Interviewer: The target is a DUF4936 domain-containing protein from Burkholderiales, possibly just one domain of it: MAVARELFIYYRAKTADATALQSEVMAHQTRLRNRFPGLQARLLRRPEPADGWHTWMETYALPGHPDGVTEALEQSIEQSAAEALAPLGCTARHVEVFVPCAC

The starting antibody Fv, numbered sequentially along each chain, is: VH: EVQLQQSGPGLVKPSQTLSLTCAISGDSVSSRNSLWNWIRQSPSRGLEWLGRTFYRGKWNNDYAVSVKSRITINPDTSKNQFSLQLNSVTPEDTAVYYCARSYYDSELAASRGGLDVWGQGTMVTVSS VL: QAVVTQPASVSGSPGQSITISCTGTSSSVGGLDYVSWYQQHPGKAPKLIIYEDSKRASGISYRFSGSKSGNTASLTISGLQAEDEANYYCSSIDDDNSFGGGTKVTVL

Modelled complex:
């Protein structure tokens, strides 16, 4: 049974950079959707900042693909993110892989 | 030889739904290596990609941000067709509408671009 | 809205070579990827000429060639003929599936 990988990627950025970060991640995710048809990509954040920092989360899923977001696709996502976010002072990206539970 | 034949009304009233159909011969709408696209062309906006439908384990859709709230693209496997519905049209939606096929690498889940087969085009005027 | 730019027009004499540029915006990351070129004669649907930067579509004359370097793609038409007079569009998959504004080729 192939188990579809989904990515959950979180990091922090200064609240002052919130508008710029959102703009760059949305552009990055649009380019990914164009290159990888059907890719579901979302940008979320915690509702409240802590000490002048927002916690952001990007999520990625590829419904219908037996392996989901493969390691090769993960590498493409992270390369695109590195290029898009390079001018922003984000903390290190924490990449977590999850699989859907049966139900 | 793959061919795409479009059909649908050429005049639509403002606030109504534009509806077009693209019939496929020489390929299957459920082909694992094909993406089925809608594009429109107007003097003011040039060529504009609207969205696509394709089959990968299930039916999938991608829509251009500019029309995402108003567009639906549906396959019809029994007729080997796919359709465009664009809701709440205004005169700014007046354009020539095209359906087109592009290649999909099903193993890599990747598009390579290249709209290699086009329908003949349907002029749609949005006017009272 | 186009995220790639093309010159509005290019002209040449029969038998000459011409080149049409397609440039991504400076805000593009990683340059252009998977560039396609289309020819459109008046009243007709666009026709694929080049895909994946430099691959010639089926049935397309060897006079058409595509190349890409960094953020700029080029379509070259050698041995220019009267029937090459048309509009030419580039498209890049990385630029929101958008098309360039088109280049009118005039054969003098």
């Amino acid at each position: 049974m192939a188990v579809a990988r989904e990515l959950f990627i979180y990091y922090r950025a200064k609240t002052a950079d919130a508008t710029a970060l959102q703009s760059e991640v949305m552009a990055h995710q649009t380019r990914l959707r164009n290159r990888f048809p059907g890719l579901q990509a979302r940008l979320l954040r915690r509702p409240e900042p802590a000490d002048g920092w927002h916690t952001w989360m990007e999520t990625y899923a590829l419904p219908g693909h037996p392996d989901g977001v493969t390691e090769a696709l993960e590498q493409s996502i992270e390369q695109s993110a590195a290029e898009a976010l390079a001018p922003l002072g984000c903390t290190a990206r924490h990449v977590e892989v999850f699989v859907p539970c049966a139900c | 030889e793959v061919q795409l034949q479009q059909s649908g009304p050429g005049l639509v009233k403002p606030s109504q739904t534009l509806s077009l159909t693209c019939a496929i011969s020489g390929d299957s709408v459920s082909s694992r290596n094909s993406l089925w696209n809608w594009i429109r062309q107007s003097p003011s906006r040039g060529l504009e990609w609207l969205g696509r439908t394709f089959y990968r384990g299930k039916w999938n859709n991608d829509y251009a941000v500019s029309v995402k709230s108003r567009i639906t693209i549906n396959p019809d496997t029994s007729k080997n067709q796919f359709s465009l519905q664009l809701n709440s049209v205004t005169p700014e939606d007046t354009a020539v509408y095209y359906c087109a096929r592009s290649y999909y690498d099903s193993e890599l889940a990747a598009s390579r671009g290249g709209l290699d087969v086009w329908g003949q085009g349907t002029m749609v005027t949005v006017s009272s | 809205q186009a995220v790639v730019t093309q010159p509005a027009s290019v002209s040449g004499s029969p038998g000459q070579s011409i080149t049409i540029s397609c440039t991504g915006t400076s805000s593009s990351v990683g340059g252009l990827d998977y560039v396609s070129w289309y020819q459109q004669h008046p009243g007709k649907a666009p026709k694929l000429i080049i895909y994946e930067d430099s691959k010639r579509a089926s049935g397309i004359s060897y006079r058409f060639s595509g190349s890409k370097s960094g953020n700029t793609a080029s379509l070259t038409i050698s041995g220019l003929q009267a029937e090459d007079e048309a509009n030419y569009y580039c498209s890049s998959i990385d630029d929101d599936n958008s098309f360039g504004g088109g280049t009118k080729v005039t054969v003098l």

Designer: All structures and outcomes here are computed, and none has been checked by experiment.

Interviewer: What's the likely effect of the first trial, threonine in place of heavy Gly57 and phenylalanine in place of heavy Ala109?

Designer: Likely a loss in binding. Neither this variant nor the start has a reliable placement on the target, so contacts can't explain it. The start remains the baseline.

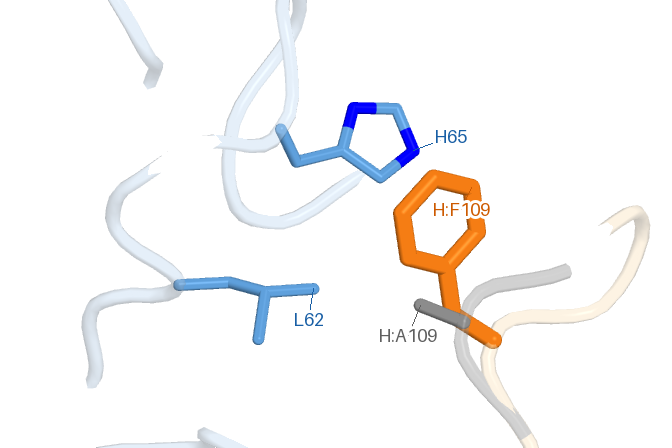
Phenylalanine in place of heavy Ala109 near target Leu62 and His65, with the old side chain gray, the new orange and target residues blue. These views use one predicted model apiece and draw its polar contacts as dashes; the text follows the consensus of the predictions, so the two can differ.

Interviewer: In what direction, if any, would proline in place of heavy Ser106 move binding?

Designer: Upward, by prediction. The binder now settles into a definite position, with this CDR-H3 proline grazing target His65. So light a contact explains little, but proline restricts the backbone and may steady the loop. It joins the baseline.

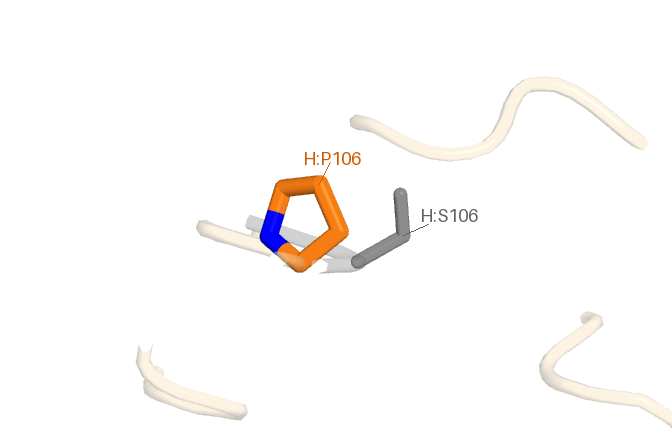
Proline in place of heavy Ser106, with no target residue close enough to draw.

Interviewer: Do tyrosine in place of heavy Gly57 and serine in place of light Asp95 reduce affinity?

Designer: No, predicted affinity seems steady. In CDR-H2, the glycine brushes target Gly64, whereas tyrosine rests against target Pro66. Light position 95 skims target Asn34 either way. Heavy Arg56 loses its hydrogen bonds to the target backbone, perhaps offsetting the new packing. Neither swap is kept.

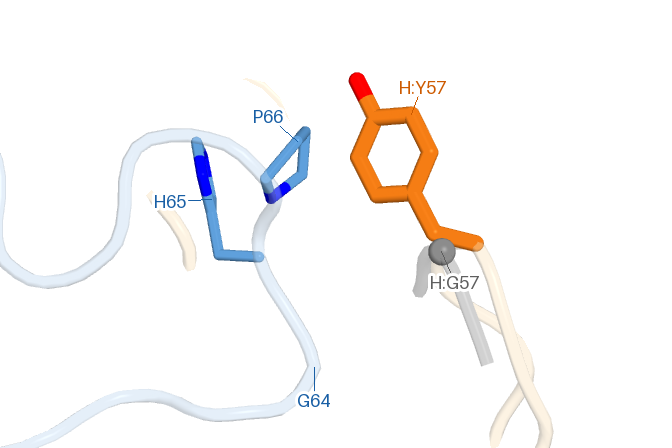
Tyrosine in place of heavy Gly57, beside target Gly64, His65 and Pro66.

Interviewer: Tell me whether proline in place of heavy Ala110 and aspartate in place of light Ser28 affect binding.

Designer: They seem to: modelled binding weakens sharply. In the baseline, the alanine sits against target Phe36 and the CDR-L1 serine just reaches target Glu83. The variant has no dependable position. Proline could distort CDR-H3, or aspartate could repel the glutamate; the trial can't separate them.

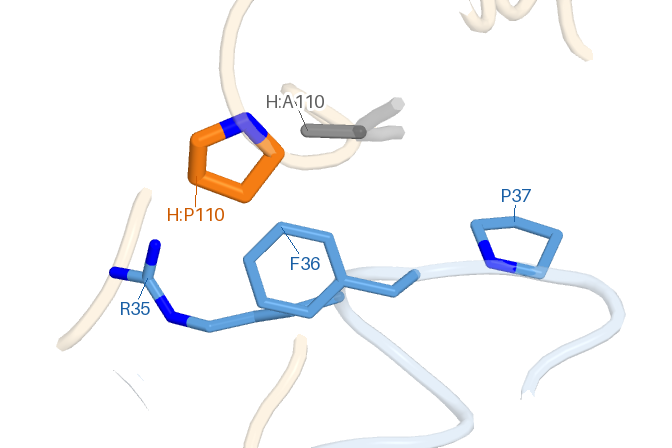
Proline in place of heavy Ala110, near target Arg35, Phe36 and Pro37.

Interviewer: What would you expect from isoleucine in place of heavy Ala109 and asparagine in place of light Gly31?

Designer: Likely a large loss in binding, with the placement becoming uncertain. The glycine has no steady contact, but the alanine lies lightly against target Arg35, Phe36, Pro37, Leu62 and His65. A branched side chain may crowd those surroundings, though either swap could be responsible.

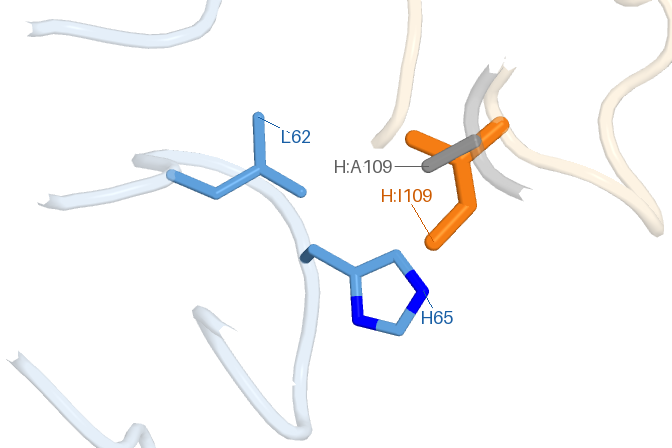
Isoleucine in place of heavy Ala109, near target Leu62 and His65.

Interviewer: Which way would asparagine in place of heavy Ser111 and serine in place of light Asp96 move binding?

Designer: Downward, in the prediction. Heavy Ser111 makes a backbone-to-backbone hydrogen bond with target Arg35 and leans on target Pro37, while light Asp96 grazes target Thr30 and Asn34. The variant can't be placed with confidence. Such a close backbone approach may leave little room for asparagine, but the swaps aren't tested apart.

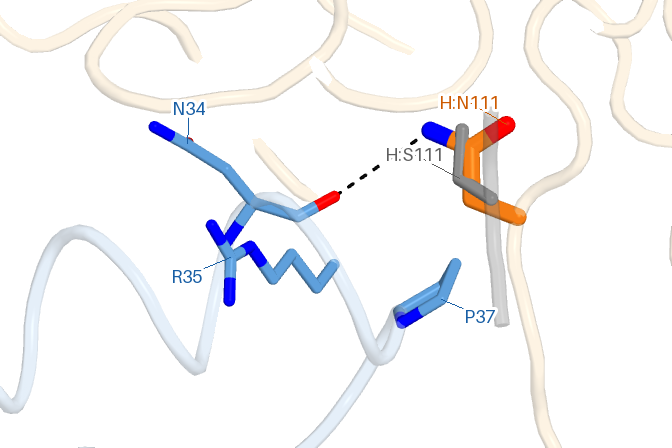
Asparagine in place of heavy Ser111, near target Asn34, Arg35 and Pro37.

Interviewer: Does affinity fall with isoleucine in place of heavy Arg56, arginine in place of heavy Lys58 and histidine in place of heavy Gly113?

Designer: No, predicted affinity seems to increase. Heavy Arg56 hydrogen-bonds to the backbone of target Pro37 and Pro63 and lies along the target's Leu62 loop; isoleucine only brushes that area. Heavy position 58 keeps target Pro63 but loses Gly64, and heavy 113 has no steady contact either way. Heavy Asp62 and light Val29 lose contacts too, so the contacts don't explain the gain. All three swaps enter the baseline, with no individual credit.

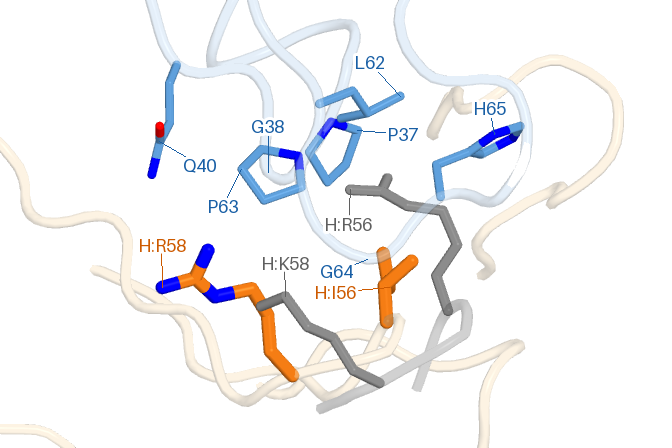
Isoleucine in place of heavy Arg56 and arginine in place of heavy Lys58, near target Pro37, Gly38 and Leu62 through His65.

Interviewer: Tell me whether arginine in place of heavy Ser111 matters.

Designer: It seems to: predicted binding weakens greatly. Serine nestles against target Pro37, whereas arginine leaves the binder without a reliable position. Its length, or its positive charge near target Arg35, may be the trouble.

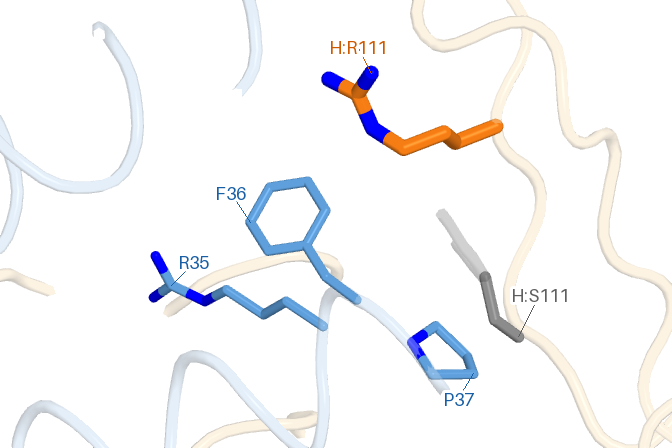
Arginine in place of heavy Ser111, overlaid near target Arg35, Phe36 and Pro37.

Interviewer: What's the likely effect of proline in place of heavy Arg112, isoleucine in place of light Val29 and glutamate in place of light Asp96?

Designer: Likely a loss in binding. Unlike the residues they replace, proline meets target Arg35 and Pro37, and isoleucine skims target Arg31 and Glu83. Glutamate still brushes target Asn34 but misses Thr30. Heavy Ala110 also comes away from target Phe36, which may outweigh the additions. The baseline stands.

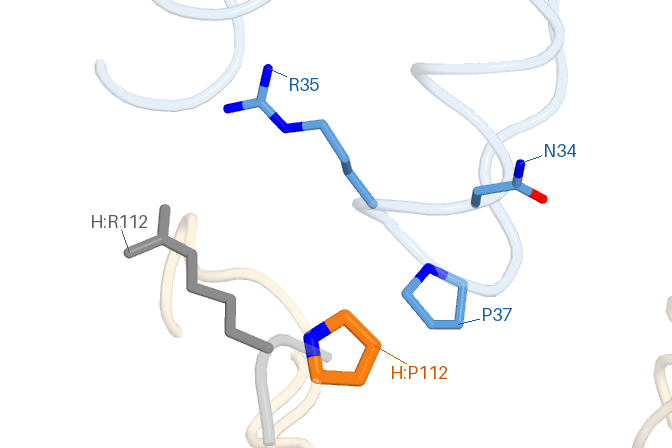
Proline in place of heavy Arg112, near target Asn34, Arg35 and Pro37.

Interviewer: Where would valine in place of heavy Ala110 take binding?

Designer: Downward, as modelled. Both side chains rest on target Phe36, and light Val29 even gains contact with target Ala84, so the contacts offer no clear reason. Valine isn't adopted here.

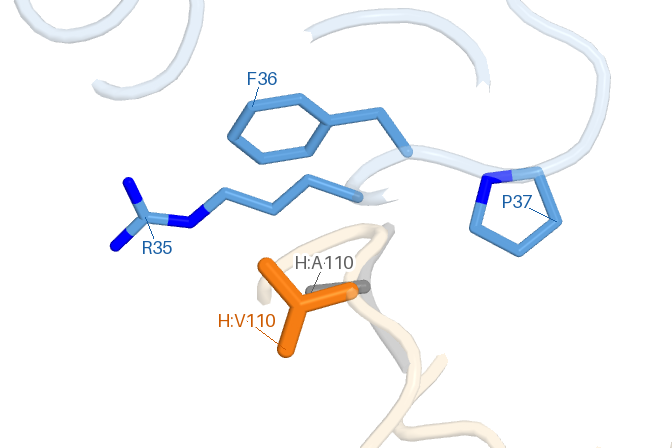
Valine in place of heavy Ala110, near target Arg35, Phe36 and Pro37.

Interviewer: Does phenylalanine in place of heavy Ser111 reduce affinity?

Designer: Yes, predicted affinity drops steeply. Serine's contact with target Pro37 gives way to an uncertain placement. Phenylalanine is uncharged yet fares like arginine, which suggests size is the shared problem.

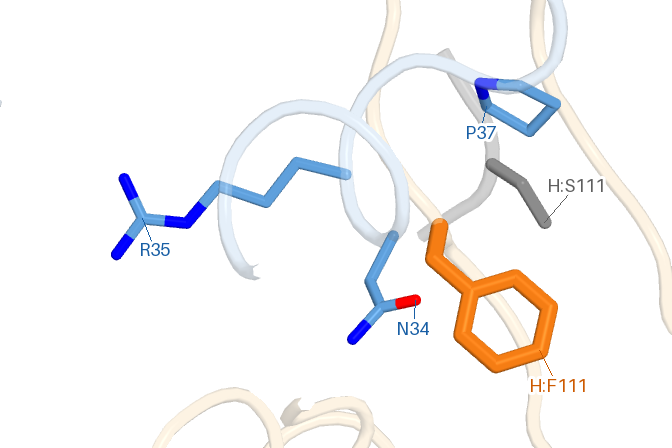
Phenylalanine in place of heavy Ser111, near target Asn34, Arg35 and Pro37.

Interviewer: Tell me whether valine in place of heavy Ala110 together with proline in place of heavy Arg112 affects binding.

Designer: It seems to: predicted binding improves greatly, and both join the baseline. The binder shifts. Valine only grazes target Phe36, while proline sits on target Pro37, where arginine has no steady contact. Heavy Tyr104 now lies against target Phe36 and hydrogen-bonds to the Pro37 backbone, and heavy Arg32 reaches target Pro66. In exchange, heavy Leu35 leaves target Pro37 and heavy Pro106 loses a backbone hydrogen bond to target His65.

Valine alone scores a predicted loss, so proline makes the difference in its company, perhaps by reshaping CDR-H3. Proline is never tried by itself.

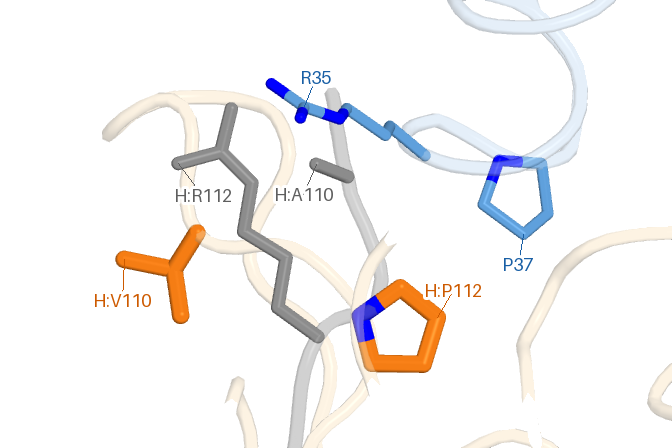
Valine in place of heavy Ala110 and proline in place of heavy Arg112, overlaid near target Arg35 and Pro37.

Interviewer: What's likely with tryptophan in place of heavy Phe54, tryptophan in place of heavy Val110 and arginine in place of heavy Ser111?

Designer: Likely a large loss in binding. In the baseline, phenylalanine covers target Pro37 and Gly38, valine skims target Phe36, and serine hydrogen-bonds to the target's Arg35 backbone. The bulkier variant finds no trustworthy position. Given its earlier showing, arginine could suffice to explain that, so the tryptophans can't be judged.

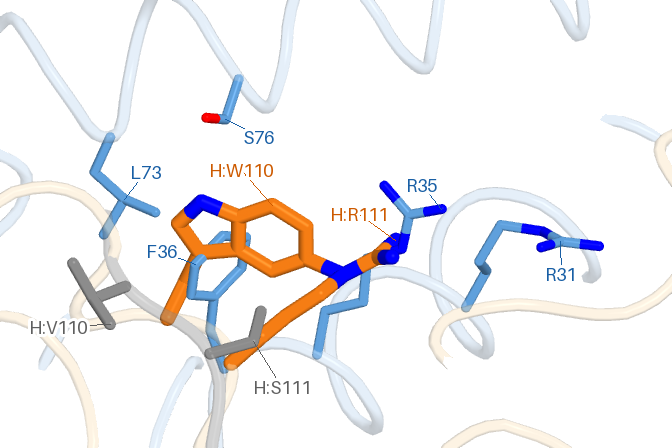
Tryptophan in place of heavy Val110 and arginine in place of heavy Ser111, overlaid near target Arg31, Arg35, Phe36, Leu73 and Ser76.

Interviewer: In what direction, if any, would isoleucine in place of heavy Ala109 move binding on its own?

Designer: Far downward, by prediction. Alanine tucks against target Phe36, Ala72 and Leu73; isoleucine keeps only Phe36. The binder moves, making some new contacts but pulling heavy Arg32, Arg52 and Ile56 off target Pro66, Pro37 and Leu62, respectively. This hydrophobic niche appears too tight for isoleucine.

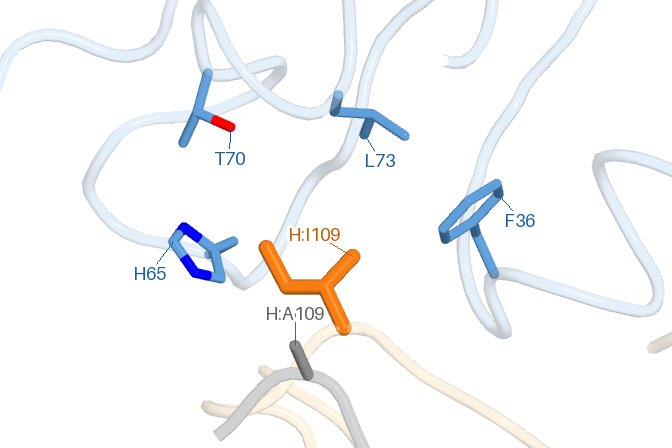
Isoleucine in place of heavy Ala109, overlaid near target Phe36, His65, Thr70 and Leu73.

Interviewer: Does isoleucine in place of heavy Val110 reduce affinity?

Designer: No, predicted affinity seems steady. Both just brush target Phe36, so the extra carbon apparently adds little. Valine stays.

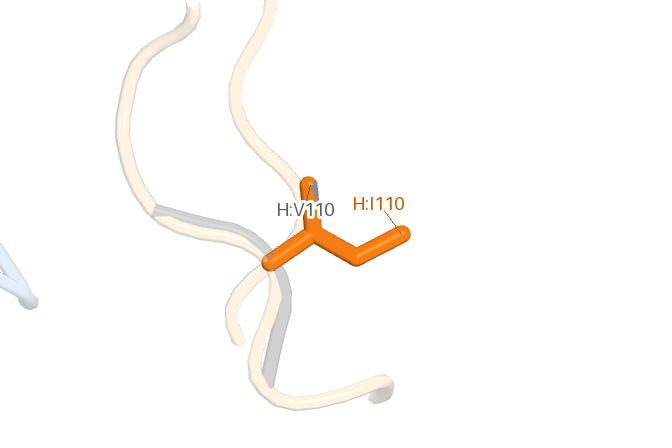
Isoleucine in place of heavy Val110, with no target residue close enough to draw.

Interviewer: Tell me whether asparagine in place of heavy Pro106 affects binding.

Designer: It seems to: computed binding weakens sharply. Proline rests on target Leu62, while asparagine merely grazes target His65. The binder shifts, and although heavy Arg52 gains hydrogen bonds to the target backbone, heavy Arg32, Ile56 and Arg58 lose their hold on target Pro66, Leu62 and Pro63. Serine and asparagine both trail proline, suggesting that a rigid, nonpolar ring suits this spot.

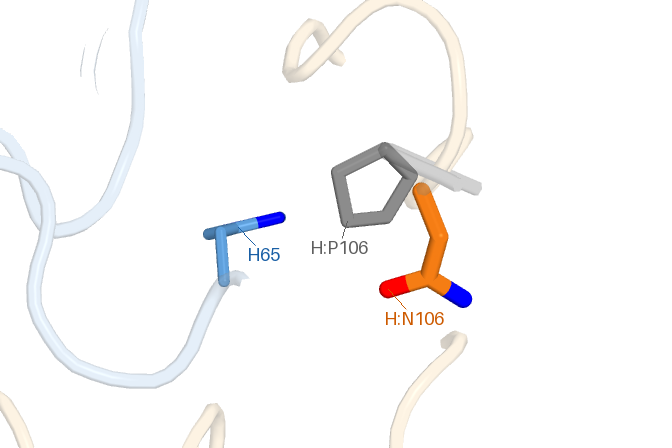
Asparagine in place of heavy Pro106, overlaid near target His65.

Interviewer: Which design comes out best overall?

Designer: The baseline from the twelfth trial, predicted to bind far better than the start and with a confident interface. It carries heavy Ile56, Arg58, Pro106, Val110, Pro112 and His113, with the light chain unchanged: VH: EVQLQQSGPGLVKPSQTLSLTCAISGDSVSSRNSLWNWIRQSPSRGLEWLGRTFYIGRWNNDYAVSVKSRITINPDTSKNQFSLQLNSVTPEDTAVYYCARSYYDPELAVSPHGLDVWGQGTMVTVSS VL: QAVVTQPASVSGSPGQSITISCTGTSSSVGGLDYVSWYQQHPGKAPKLIIYEDSKRASGISYRFSGSKSGNTASLTISGLQAEDEANYYCSSIDDDNSFGGGTKVTVL

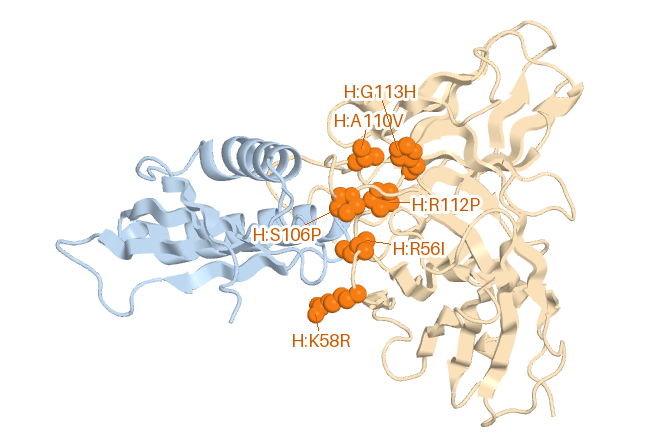
The whole final complex, target pale blue and binder pale orange, with side chains that differ from the start as orange spheres.

Interviewer: What does this target want from a binder?

Designer: The predictions favor rings and compact side chains around target Phe36 and Pro37. Heavy Phe54, Tyr104 and Pro112 gather there, with Tyr104 adding a backbone hydrogen bond. Heavy Pro106 and Ile56 supply nonpolar contact with target Leu62, while heavy Arg58 and Arg32 lie along the same target loop. Light Asp33 forms salt bridges with target Arg31 and Arg35, so an acid looks suitable there, though no trial tests it.

They also favor small residues at the close approaches: alanine at heavy 109 and serine at heavy 111. Heavy 110 accepts valine or isoleucine once Pro112 is present. They weigh against bulk at heavy 109 or 111 and against trading heavy Pro106 for a flexible polar residue.